The binder, an antibody Fv, covers a surface of strands and loops on a TfoX/Sxy family protein from Microbulbifer, where methionines and aromatic rings lie among basic side chains.

Target: MSSEEELLSRVRKAFSQVPNVTERRMFGSMGFLVNGNLCIGCRPERIMCRIDPELHDKAIAQNGCRTVVMRGHEYRGWVYVDADSVRTQHSLKRWIDQALSYVESLPPKER

Starting design: VH: EVQLVESGGGLVQPGGSLRLSCAASGFTIDDVIMSWVRQAPGKGLEWVASISLYLDVTDYADSVKGRFTISADTSKNTAYLQMNSLRAEDTAVYYCARVTEPKSALDLWGQGTLVTVSS VL: DIQMTQSPSSLSASVGDRVTITCRASQDVRRFLAWYQQKPGKAPKLLIYSVTSLQSGVPSRFSGSGSGTDFTLTISSLQPEDFATYYCQQSRGRTWTFGQGTKVEIK

Computed backbone of the complex, before any changes:
């Protein structure tokens, strides 16, 4: 059983030691913003991760990770990771840390 | 109750600048794609620019790329179109509109604001 | 860019007539196709999205059909309030384009 609150609670825990994080409801997801830049978008069935575009192909080679596609357009640097692929906190944190590594390098964004 | 209201249009000389505003009420702009669409007098509709705050993506028509900048202020629930290096062919009514993910279509439009670029 | 070509550019019709307007895309736009109505001095209004889905509040005499590159808007029995200009629009990907419009006038 993977509930919306269970995955969201686990994502919150992974961000607990990260400075300058805010939560904002965005596009039907709970967004986790780091210095104003969206890092993780959370829904019950998957997380969306913003990662280094140069690492995109390596990321989608992993089971349960796929390119974000909207209106037929592939968004390089954005991936969905299925909830079933991050059942442990360790596996979830690995994806979140990859996204953090990229997003923390971005210029701060006013929201 | 759900609406978009444009403002900031007016008369400007070629080469000048103008900033349009689009205030949203009844929904948050974080949940949608905000767009600008223009219509020159007696002409059809032309998409100008869009912003997705979710994917942090902006897109522009080739005719305005490099001269116009779309942006947003979530604290004011407002989108903007900064128009620089204006030309006579930019004369149009500028509409603000939104796109929701399920529809992928402009389901809410403002009333429009007129921009006249005249030498 | 994907070019959208409407036909005809204008038409004259009587109340009660069946009206069809066609829209052709230069490339496959899948289901990312919408129709708008615009009356003089007013903002456009969404009629149909995703080729066939009727926007809330739009009368059932409006319908859409087609797929891929060829699309049709049909008004089954034209009413006085339907005299307007109609636009198709593709929203596939990141850059969007409108057809040039079709003006529907009273005969």
């Amino acid at each position: 059983m993977s509930s919306e609150e269970e995955l969201l609670s686990r994502v919150r825990k992974a961000f607990s030691q990260v400075p300058n994080v805010t939560e904002r409801r965005m596009f039907g997801s709970m967004g986790f913003l780091v210095n104003g830049n969206l890092c993780i978008g959370c829904r019950p069935e998957r997380i969306m991760c913003r990662i280094d575009p140069e690492l995109h192909d390596k990321a989608i080679a992993q089971n349960g990770c796929r390119t974000v596609v909207m209106r037929g357009h592939e968004y390089r640097g954005w991936v969905y990771v299925d909830a079933d692929s991050v059942r442990t906190q360790h596996s979830l944190k690995r994806w979140i840390d990859q996204a953090l590594s990229y997003v923390e390098s971005l210029p701060p964004k006013e929201r | 109750e759900v609406q978009l209201v444009e403002s900031g249009g007016g008369l400007v000389q070629p080469g000048g600048s103008l900033r349009l505003s689009c205030a949203a009420s009844g929904f948050t702009i974080d949940d949608v794609i905000m767009s600008w669409v223009r219509q020159a007098p007696g002409k059809g509709l032309e998409w100008v620019a869009s912003i997705s705050l979710y994917l942090d993506v902006t897109d522009y028509a080739d005719s305005v790329k490099g001269r116009f900048t779309i942006s947003a202020d979530t604290s004011k629930n407002t989108a903007y179109l900064q128009m620089n290096s204006l030309r006579a062919e930019d004369t149009a009514v500028y509409y603000c509109a939104r796109v929701t993910e399920p529809k992928s279509a402009l389901d809410l439009w403002g009333q429009g604001t007129l921009v006249t670029v005249s030498s | 860019d994907i070019q959208m070509t409407q036909s005809p550019s204008s038409l004259s019709a009587s109340v009660g007539d069946r009206v069809t307007i066609t829209c052709r895309a230069s490339q496959d736009v899948r289901r990312f196709l919408a129709w708008y109505q615009q009356k003089p001095g007013k903002a456009p209004k969404l009629l149909i999205y995703s080729v066939t889905s009727l926007q809330s509040g739009v009368p059932s005499r409006f319908s859409g059909s087609g797929s891929g590159t060829d699309f049709t808007l049909t008004i089954s029995s034209l009413q006085p309030e339907d005299f307007a200009t109609y636009y198709c629009q593709q929203s596939r990907g990141r850059t969007w384009t409108f057809g040039q419009g079709t003006k529907v006038e009273i005969k």

All structures and effects described here come from computer predictions, not measurements. Binder residues are marked HC (heavy chain) or LC (light chain), and unmarked residues are the target's. Numbering is sequential along each chain.

## Mutant 1

Do valine in place of HC Tyr54 and phenylalanine in place of HC Val57 make a better predicted binder? No, a far worse one.

In CDR-H2, the tyrosine lies against Met26, Phe27, Leu38, Met48 and Met70 and hydrogen-bonds to Ser29. Valine reaches only Met26 and Phe27, probably leaving this hydrophobic patch underfilled. HC Phe57 simply keeps the Tyr75 contact, while HC Glu101 loses Phe27 and its salt bridge to Arg43.

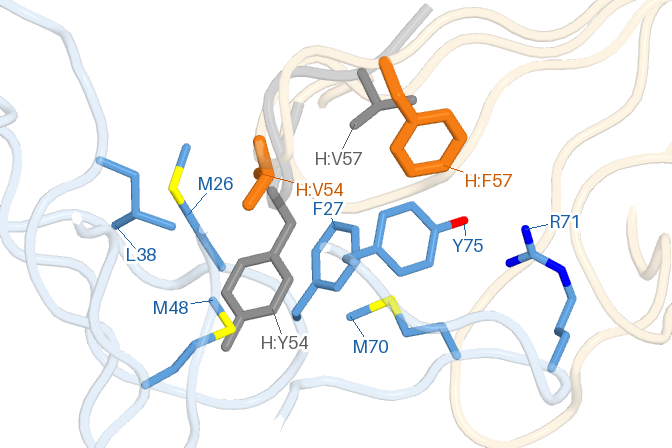
HC Val54 and HC Phe57 near Met26, Phe27 and Tyr75, with old side chains gray, new ones orange and target residues blue. Here and below, any dashes link polar atoms that lie close in one sampled model; the description keeps to bonds found in a majority of the models.

## Mutant 2

With tyrosine in place of HC Asp31 and isoleucine in place of HC Leu55, is predicted affinity enhanced over the starting design? No, diminished.

In CDR-H1, a hydrogen bond to the Phe27 backbone gives way to packing against Met26 and Phe27. Isoleucine loses Met48, and HC Tyr54 loses Phe27 and Leu38. A new salt bridge from HC Glu101 to Arg71 apparently cannot compensate.

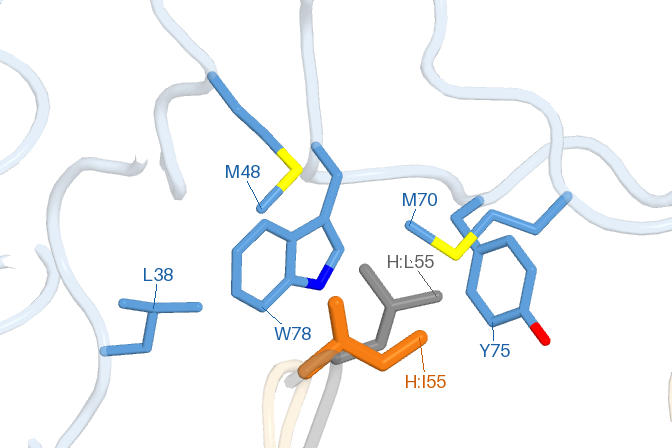
Isoleucine in place of HC Leu55, with Met48, Met70, Tyr75 and Trp78.

## Mutant 3

How is a mutant with tryptophan in place of both HC Asp31 and LC Arg94 predicted to fare? Far worse than the starting design.

Originally, the aspartate bonds to the Phe27 backbone and the CDR-L3 arginine rests against His73 and Tyr75. The bulky rings may fit poorly, but the mutant has no reliable modelled position on the target, so contacts cannot explain the loss.

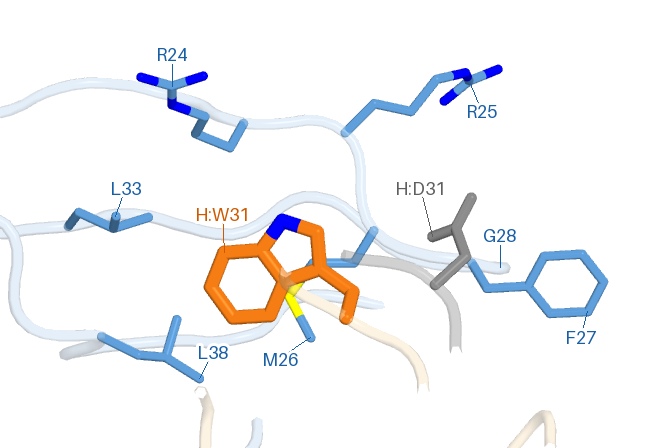
Tryptophan in place of HC Asp31, with Met26, Phe27 and Gly28.

## Mutant 4

What is the likely effect of threonine in place of HC Tyr54 and tyrosine in place of HC Ser104? A large predicted loss in binding.

Threonine only grazes the hydrophobic patch and lacks the Ser29 hydrogen bond. In CDR-H3, the new tyrosine contacts Arg71, as serine does. Losing the ring at HC 54 seems the likelier cause.

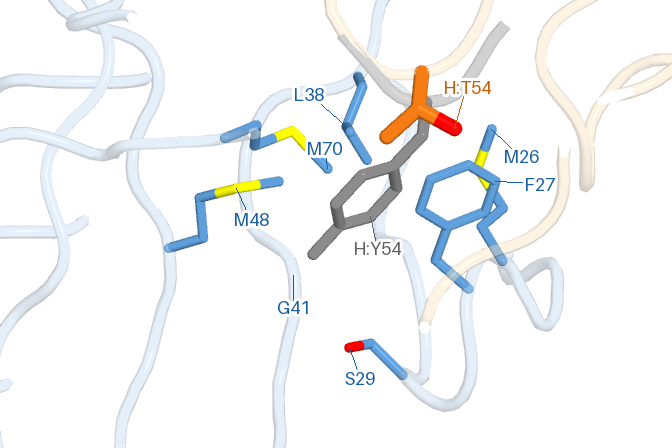
Threonine in place of HC Tyr54, with Met26, Phe27, Leu38 and Met48.

## Mutant 5

Do serine in place of HC Asp31, serine in place of LC Gly93 and tyrosine in place of LC Arg94 make a better predicted binder? No, a far worse one.

The original residues engage Phe27, Arg71, and His73 with Tyr75, respectively. The mutant's placement is too uncertain to show which change matters.

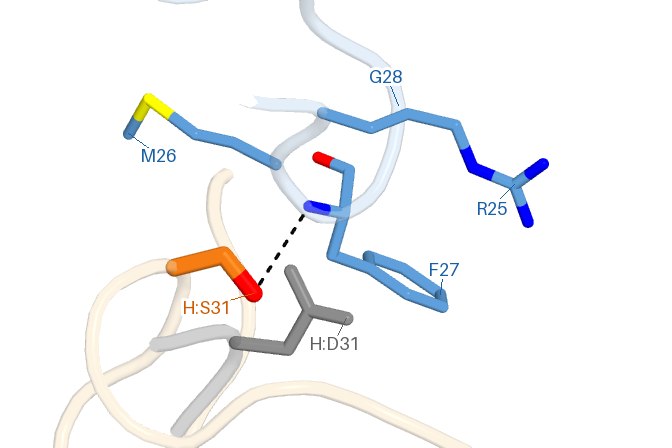
Serine in place of HC Asp31, with Met26, Phe27 and Gly28.

## Mutant 6

With aspartate in place of HC Ser104 and tyrosine in place of LC Arg92, is predicted affinity enhanced? Yes, and this becomes the best design so far.

LC Arg92 only brushes Arg71, whereas tyrosine settles against Arg71 and Gly72. Aspartate keeps serine's Arg71 contact without forming a salt bridge. Removing a positive charge and adding a negative one plausibly suits this basic loop, though the mutations' shares cannot be separated.

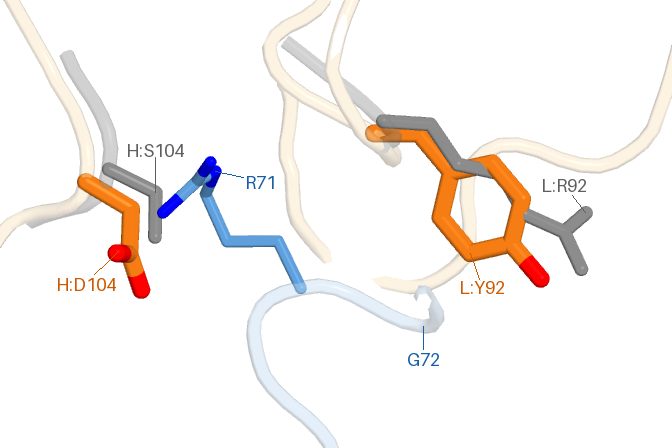
LC Tyr92 and HC Asp104 beside Arg71 and Gly72.

## Mutant 7

How is a mutant with methionine in place of HC Tyr54 and threonine in place of HC Asp56 predicted to fare? Far worse than the best design so far.

Flexible methionine keeps only Met26 and Leu38 of the ring's partners. Threonine trades salt bridges with Arg50 and Lys109 for a hydrogen bond to Arg50. The disturbance seems to spread, as HC Asp31 loses its Phe27 bond and HC Leu55 loses Met48.

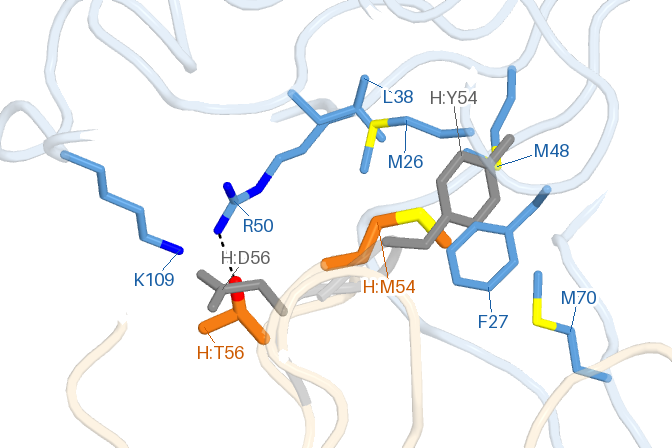
HC Met54 and HC Thr56, with Met26, Leu38, Arg50 and Lys109.

## Mutant 8

What is the likely effect of isoleucine in place of HC Asp31 and phenylalanine in place of HC Leu55? A predicted loss in binding.

Phenylalanine keeps leucine's partners and adds Val68. Isoleucine touches Met26 and Phe27, but its side chain cannot hydrogen-bond. HC Asp30 no longer packs against Arg24 or Met26, and HC Tyr54 loses Phe27. These losses may outweigh the new contacts, which include hydrogen bonds to Arg24 and Lys109 from nearby residues.

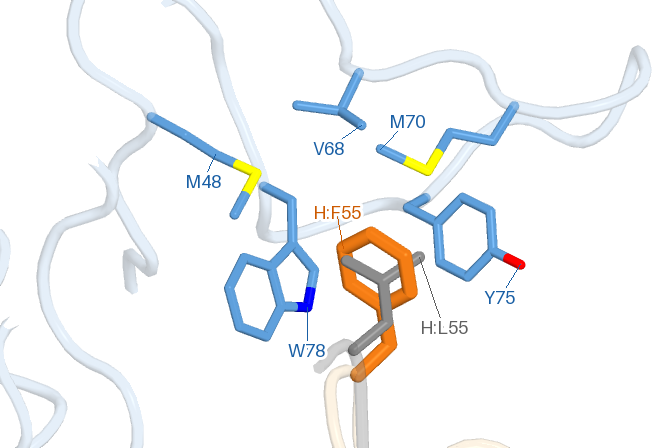
Phenylalanine in place of HC Leu55, with Met48, Val68, Met70, Tyr75 and Trp78.

## Mutant 9

Do phenylalanine in place of HC Asp104 and serine in place of LC Gly93 make a better predicted binder? No, a far worse one.

Phenylalanine still touches Arg71 but removes a complementary charge. Serine retains some hydrogen bonding to Arg71 but loses the backbone-to-backbone link, which may need glycine's flexibility. Either could be responsible.

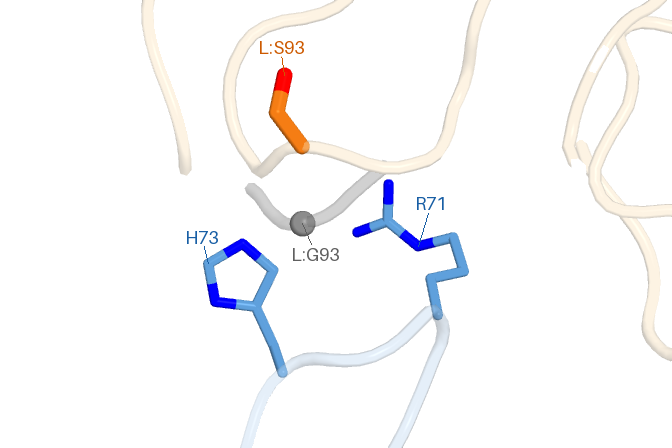
Serine in place of LC Gly93, with Arg71 and His73.

## Mutant 10

With phenylalanine in place of HC Ser52 and isoleucine in place of HC Leu55, is predicted affinity enhanced over the best design so far? Yes, and both mutations are carried forward.

The serine has no consistent partner, while phenylalanine reaches Phe27 and Met70, plausibly burying more hydrophobic surface. Isoleucine gives up Met70, and HC Asp30 gains a backbone-to-backbone hydrogen bond with Phe27. The ring is an appealing explanation, but it is not tested alone.

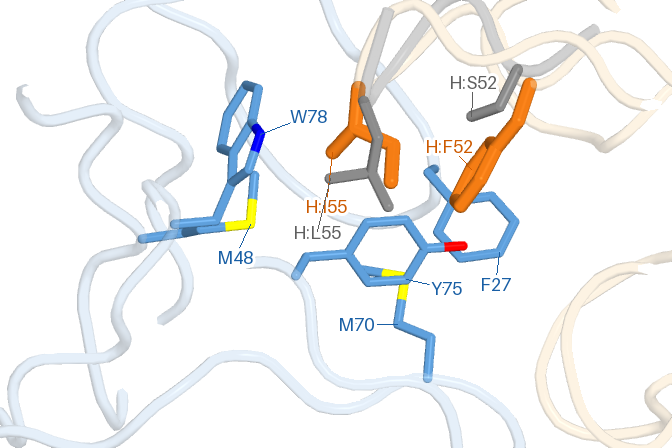
HC Phe52 and HC Ile55, with Phe27, Met48, Met70 and Tyr75.

## Mutant 11

How is a mutant with leucine in place of HC Ile55, serine in place of HC Pro102 and phenylalanine in place of LC Trp96 predicted to fare? Better, making it the best design so far.

Restored leucine regains Met70. The smaller ring at LC 96 lies against Arg71, which tryptophan only skims in the preceding best design, and LC Arg94 gains a hydrogen bond to His73. Neither residue at HC 102 holds a lasting target contact, so its role is unexplained.

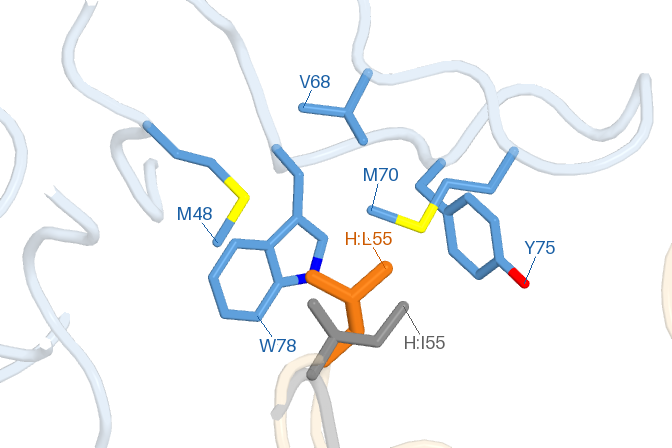
Leucine in place of HC Ile55, with Met48, Met70, Tyr75 and Trp78.

## Mutant 12

What is the likely effect of methionine in place of HC Tyr54 and histidine in place of HC Leu55? A large predicted loss in binding.

Methionine again holds only Met26 and Leu38, and the more polar histidine loses Tyr75. HC Phe52 and HC Asp30 also let go of Phe27, suggesting that neighbouring contacts depend on this hydrophobic core.

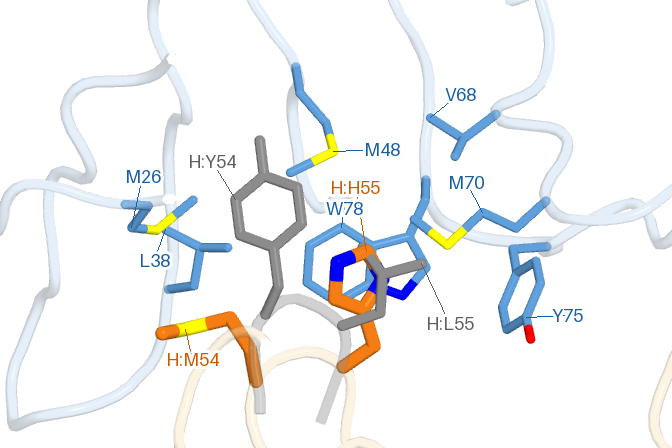
HC Met54 and HC His55, with Met26, Leu38, Met48 and Trp78.

## Mutant 13

Do tryptophan in place of HC Asp56 and phenylalanine in place of HC Glu101 make a better predicted binder? No, a far worse one.

Tryptophan leans on Lys109 and Arg111, and phenylalanine keeps the Phe27 contact, but the salt bridges to Arg50, Lys109 and Arg43 disappear. HC Tyr54 also loses Met70. Rings seem poor substitutes for this pair of acids on a basic rim.

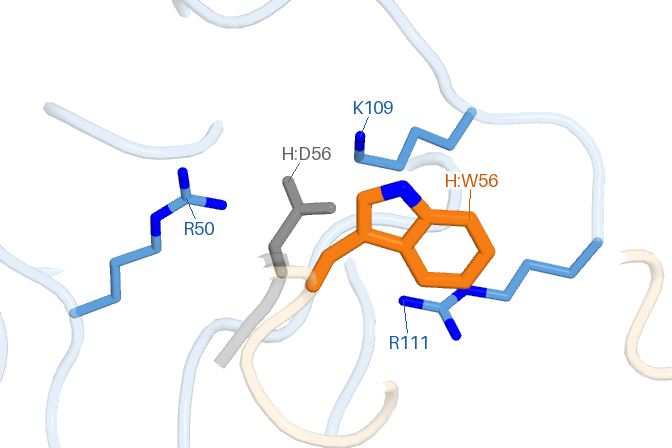
Tryptophan in place of HC Asp56, with Arg50, Lys109 and Arg111.

## Mutant 14

With asparagine in place of LC Ser91 and tyrosine in place of LC Phe96, is predicted affinity enhanced? No, it is comparable, and the best design so far stays.

LC 91 bonds to Arg71 through its backbone, which asparagine does equally. Tyrosine keeps the ring contact and adds a hydrogen bond to Arg71, with no evident net benefit.

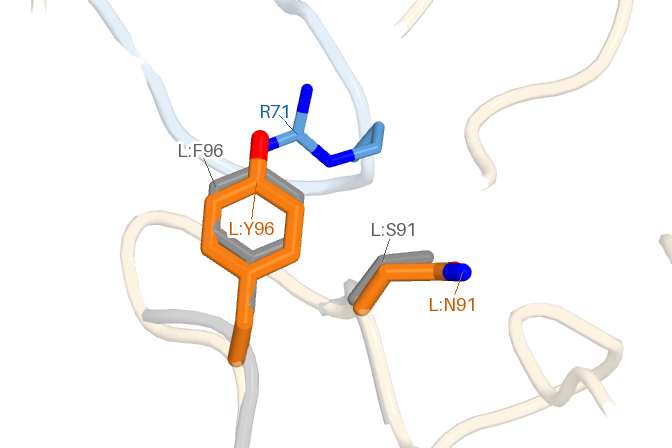
LC Asn91 and LC Tyr96 beside Arg71.

## Mutant 15

How is a mutant with serine in place of HC Asp104, glutamate in place of LC Ser91 and lysine in place of LC Arg94 predicted to fare? Worse than the best design so far.

The serine and glutamate preserve the existing Arg71 contacts. Lysine still touches His73 but loses the hydrogen bond to it and the Tyr75 contact. Arginine's broad, flat tip may suit these rings better, though the moved negative charge could also matter.

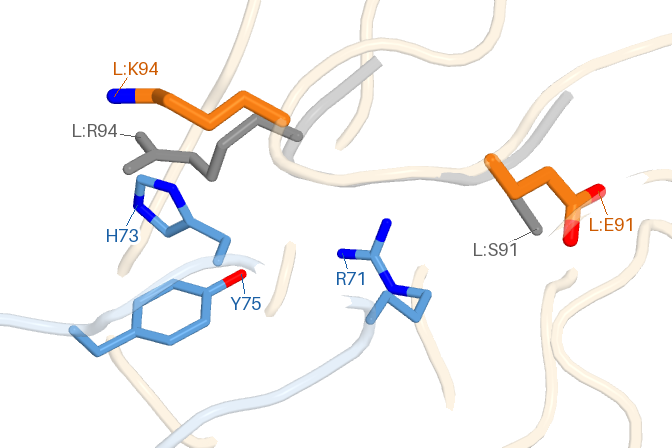
LC Lys94 and LC Glu91, with Arg71, His73 and Tyr75.

## Mutant 16

What is the likely effect of serine in place of HC Asp56 and leucine in place of LC Phe96? No real change in predicted binding, so neither is kept.

Serine replaces the Arg50 and Lys109 salt bridges with a hydrogen bond to Lys109, and leucine has no stable hold on Arg71. Both original interactions therefore look dispensable, hinting that the losses in mutants 7 and 13 owe much to the accompanying mutations or, for tryptophan, to bulk.

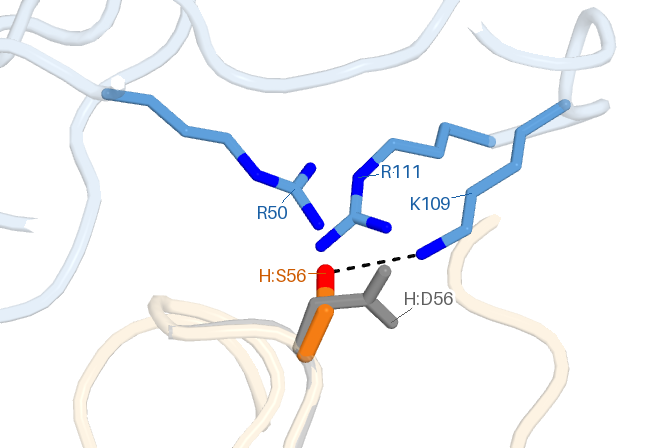
Serine in place of HC Asp56, with Arg50, Lys109 and Arg111.

## Mutant 17

Do valine in place of HC Leu53 and histidine in place of LC Tyr92 make a better predicted binder? No, a worse one.

HC 53 hardly reaches Met26 either way. Histidine, smaller than tyrosine, only grazes Arg71 and Gly72, and HC Tyr54 stops packing against Ser29 and Met70. Looser packing at either site could explain the drop.

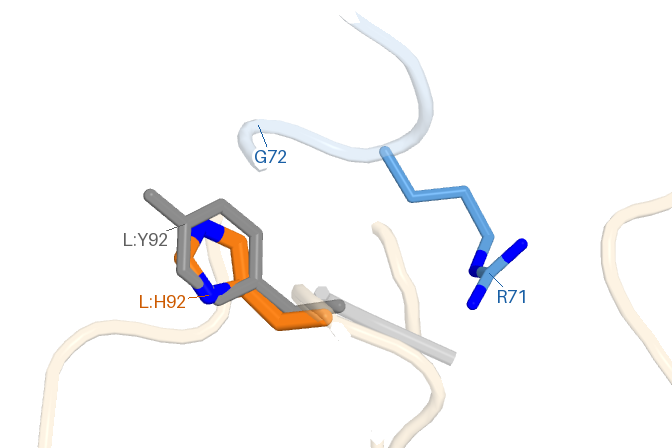
Histidine in place of LC Tyr92, with Arg71 and Gly72.

## Mutant 18

With leucine in place of HC Tyr54 and lysine in place of HC Asp56, is predicted affinity enhanced over the best design so far? No, greatly diminished.

Leucine retains much of the hydrophobic patch but loses Ser29 and Met70. Lysine abolishes the salt bridges and brings a positive charge close to Lys109, probably causing repulsion. LC Arg94 also loses Tyr75.

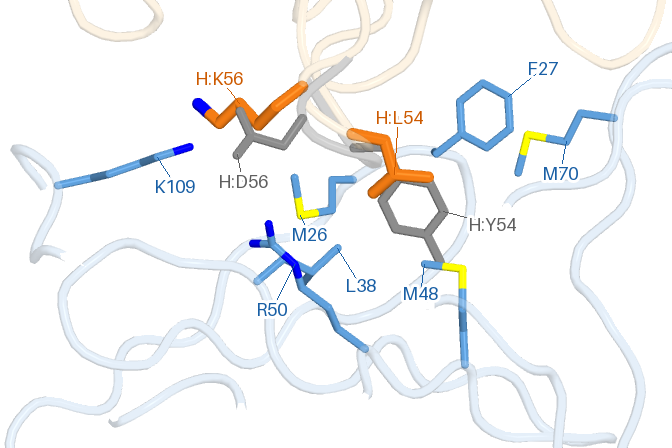
HC Leu54 and HC Lys56, with Met26, Leu38, Arg50 and Lys109.

## What the target wants

The best design overall is mutant 11, predicted to bind far better than the start, with a confidently modelled interface. Its new residues are HC Phe52, HC Ser102, HC Asp104, LC Tyr92 and LC Phe96.

Final design: VH: EVQLVESGGGLVQPGGSLRLSCAASGFTIDDVIMSWVRQAPGKGLEWVASIFLYLDVTDYADSVKGRFTISADTSKNTAYLQMNSLRAEDTAVYYCARVTESKDALDLWGQGTLVTVSS VL: DIQMTQSPSSLSASVGDRVTITCRASQDVRRFLAWYQQKPGKAPKLLIYSVTSLQSGVPSRFSGSGSGTDFTLTISSLQPEDFATYYCQQSYGRTFTFGQGTKVEIK

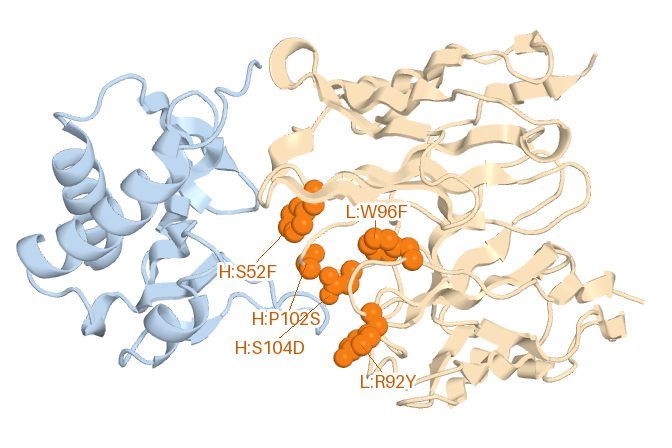
The final complex, with the target pale blue, the binder pale orange and side chains that differ from the start as orange spheres.

The predictions favor covering the hydrophobic patch with HC Phe52, HC Tyr54 and HC Leu55. Tyrosine offers both a broad ring and a hydroxyl for Ser29, and every mutant lacking it fares far worse, though each carries another mutation.

Around the patch, they favor acids: HC Asp30 at Arg24, HC Asp31 at the Phe27 backbone, HC Glu101 at Arg43, and HC Asp104 near Arg71. HC 56 appears to accept aspartate or serine. Along the Arg71 loop, they favor LC Tyr92 for packing, LC Gly93 for backbone pairing and LC Arg94 against His73 and Tyr75, while LC 91 and LC 96 seem more tolerant.

They argue against shrinking HC Tyr54, replacing HC Asp31 or LC Gly93, exchanging the rim's acids for large rings, and placing positive charge beside Lys109.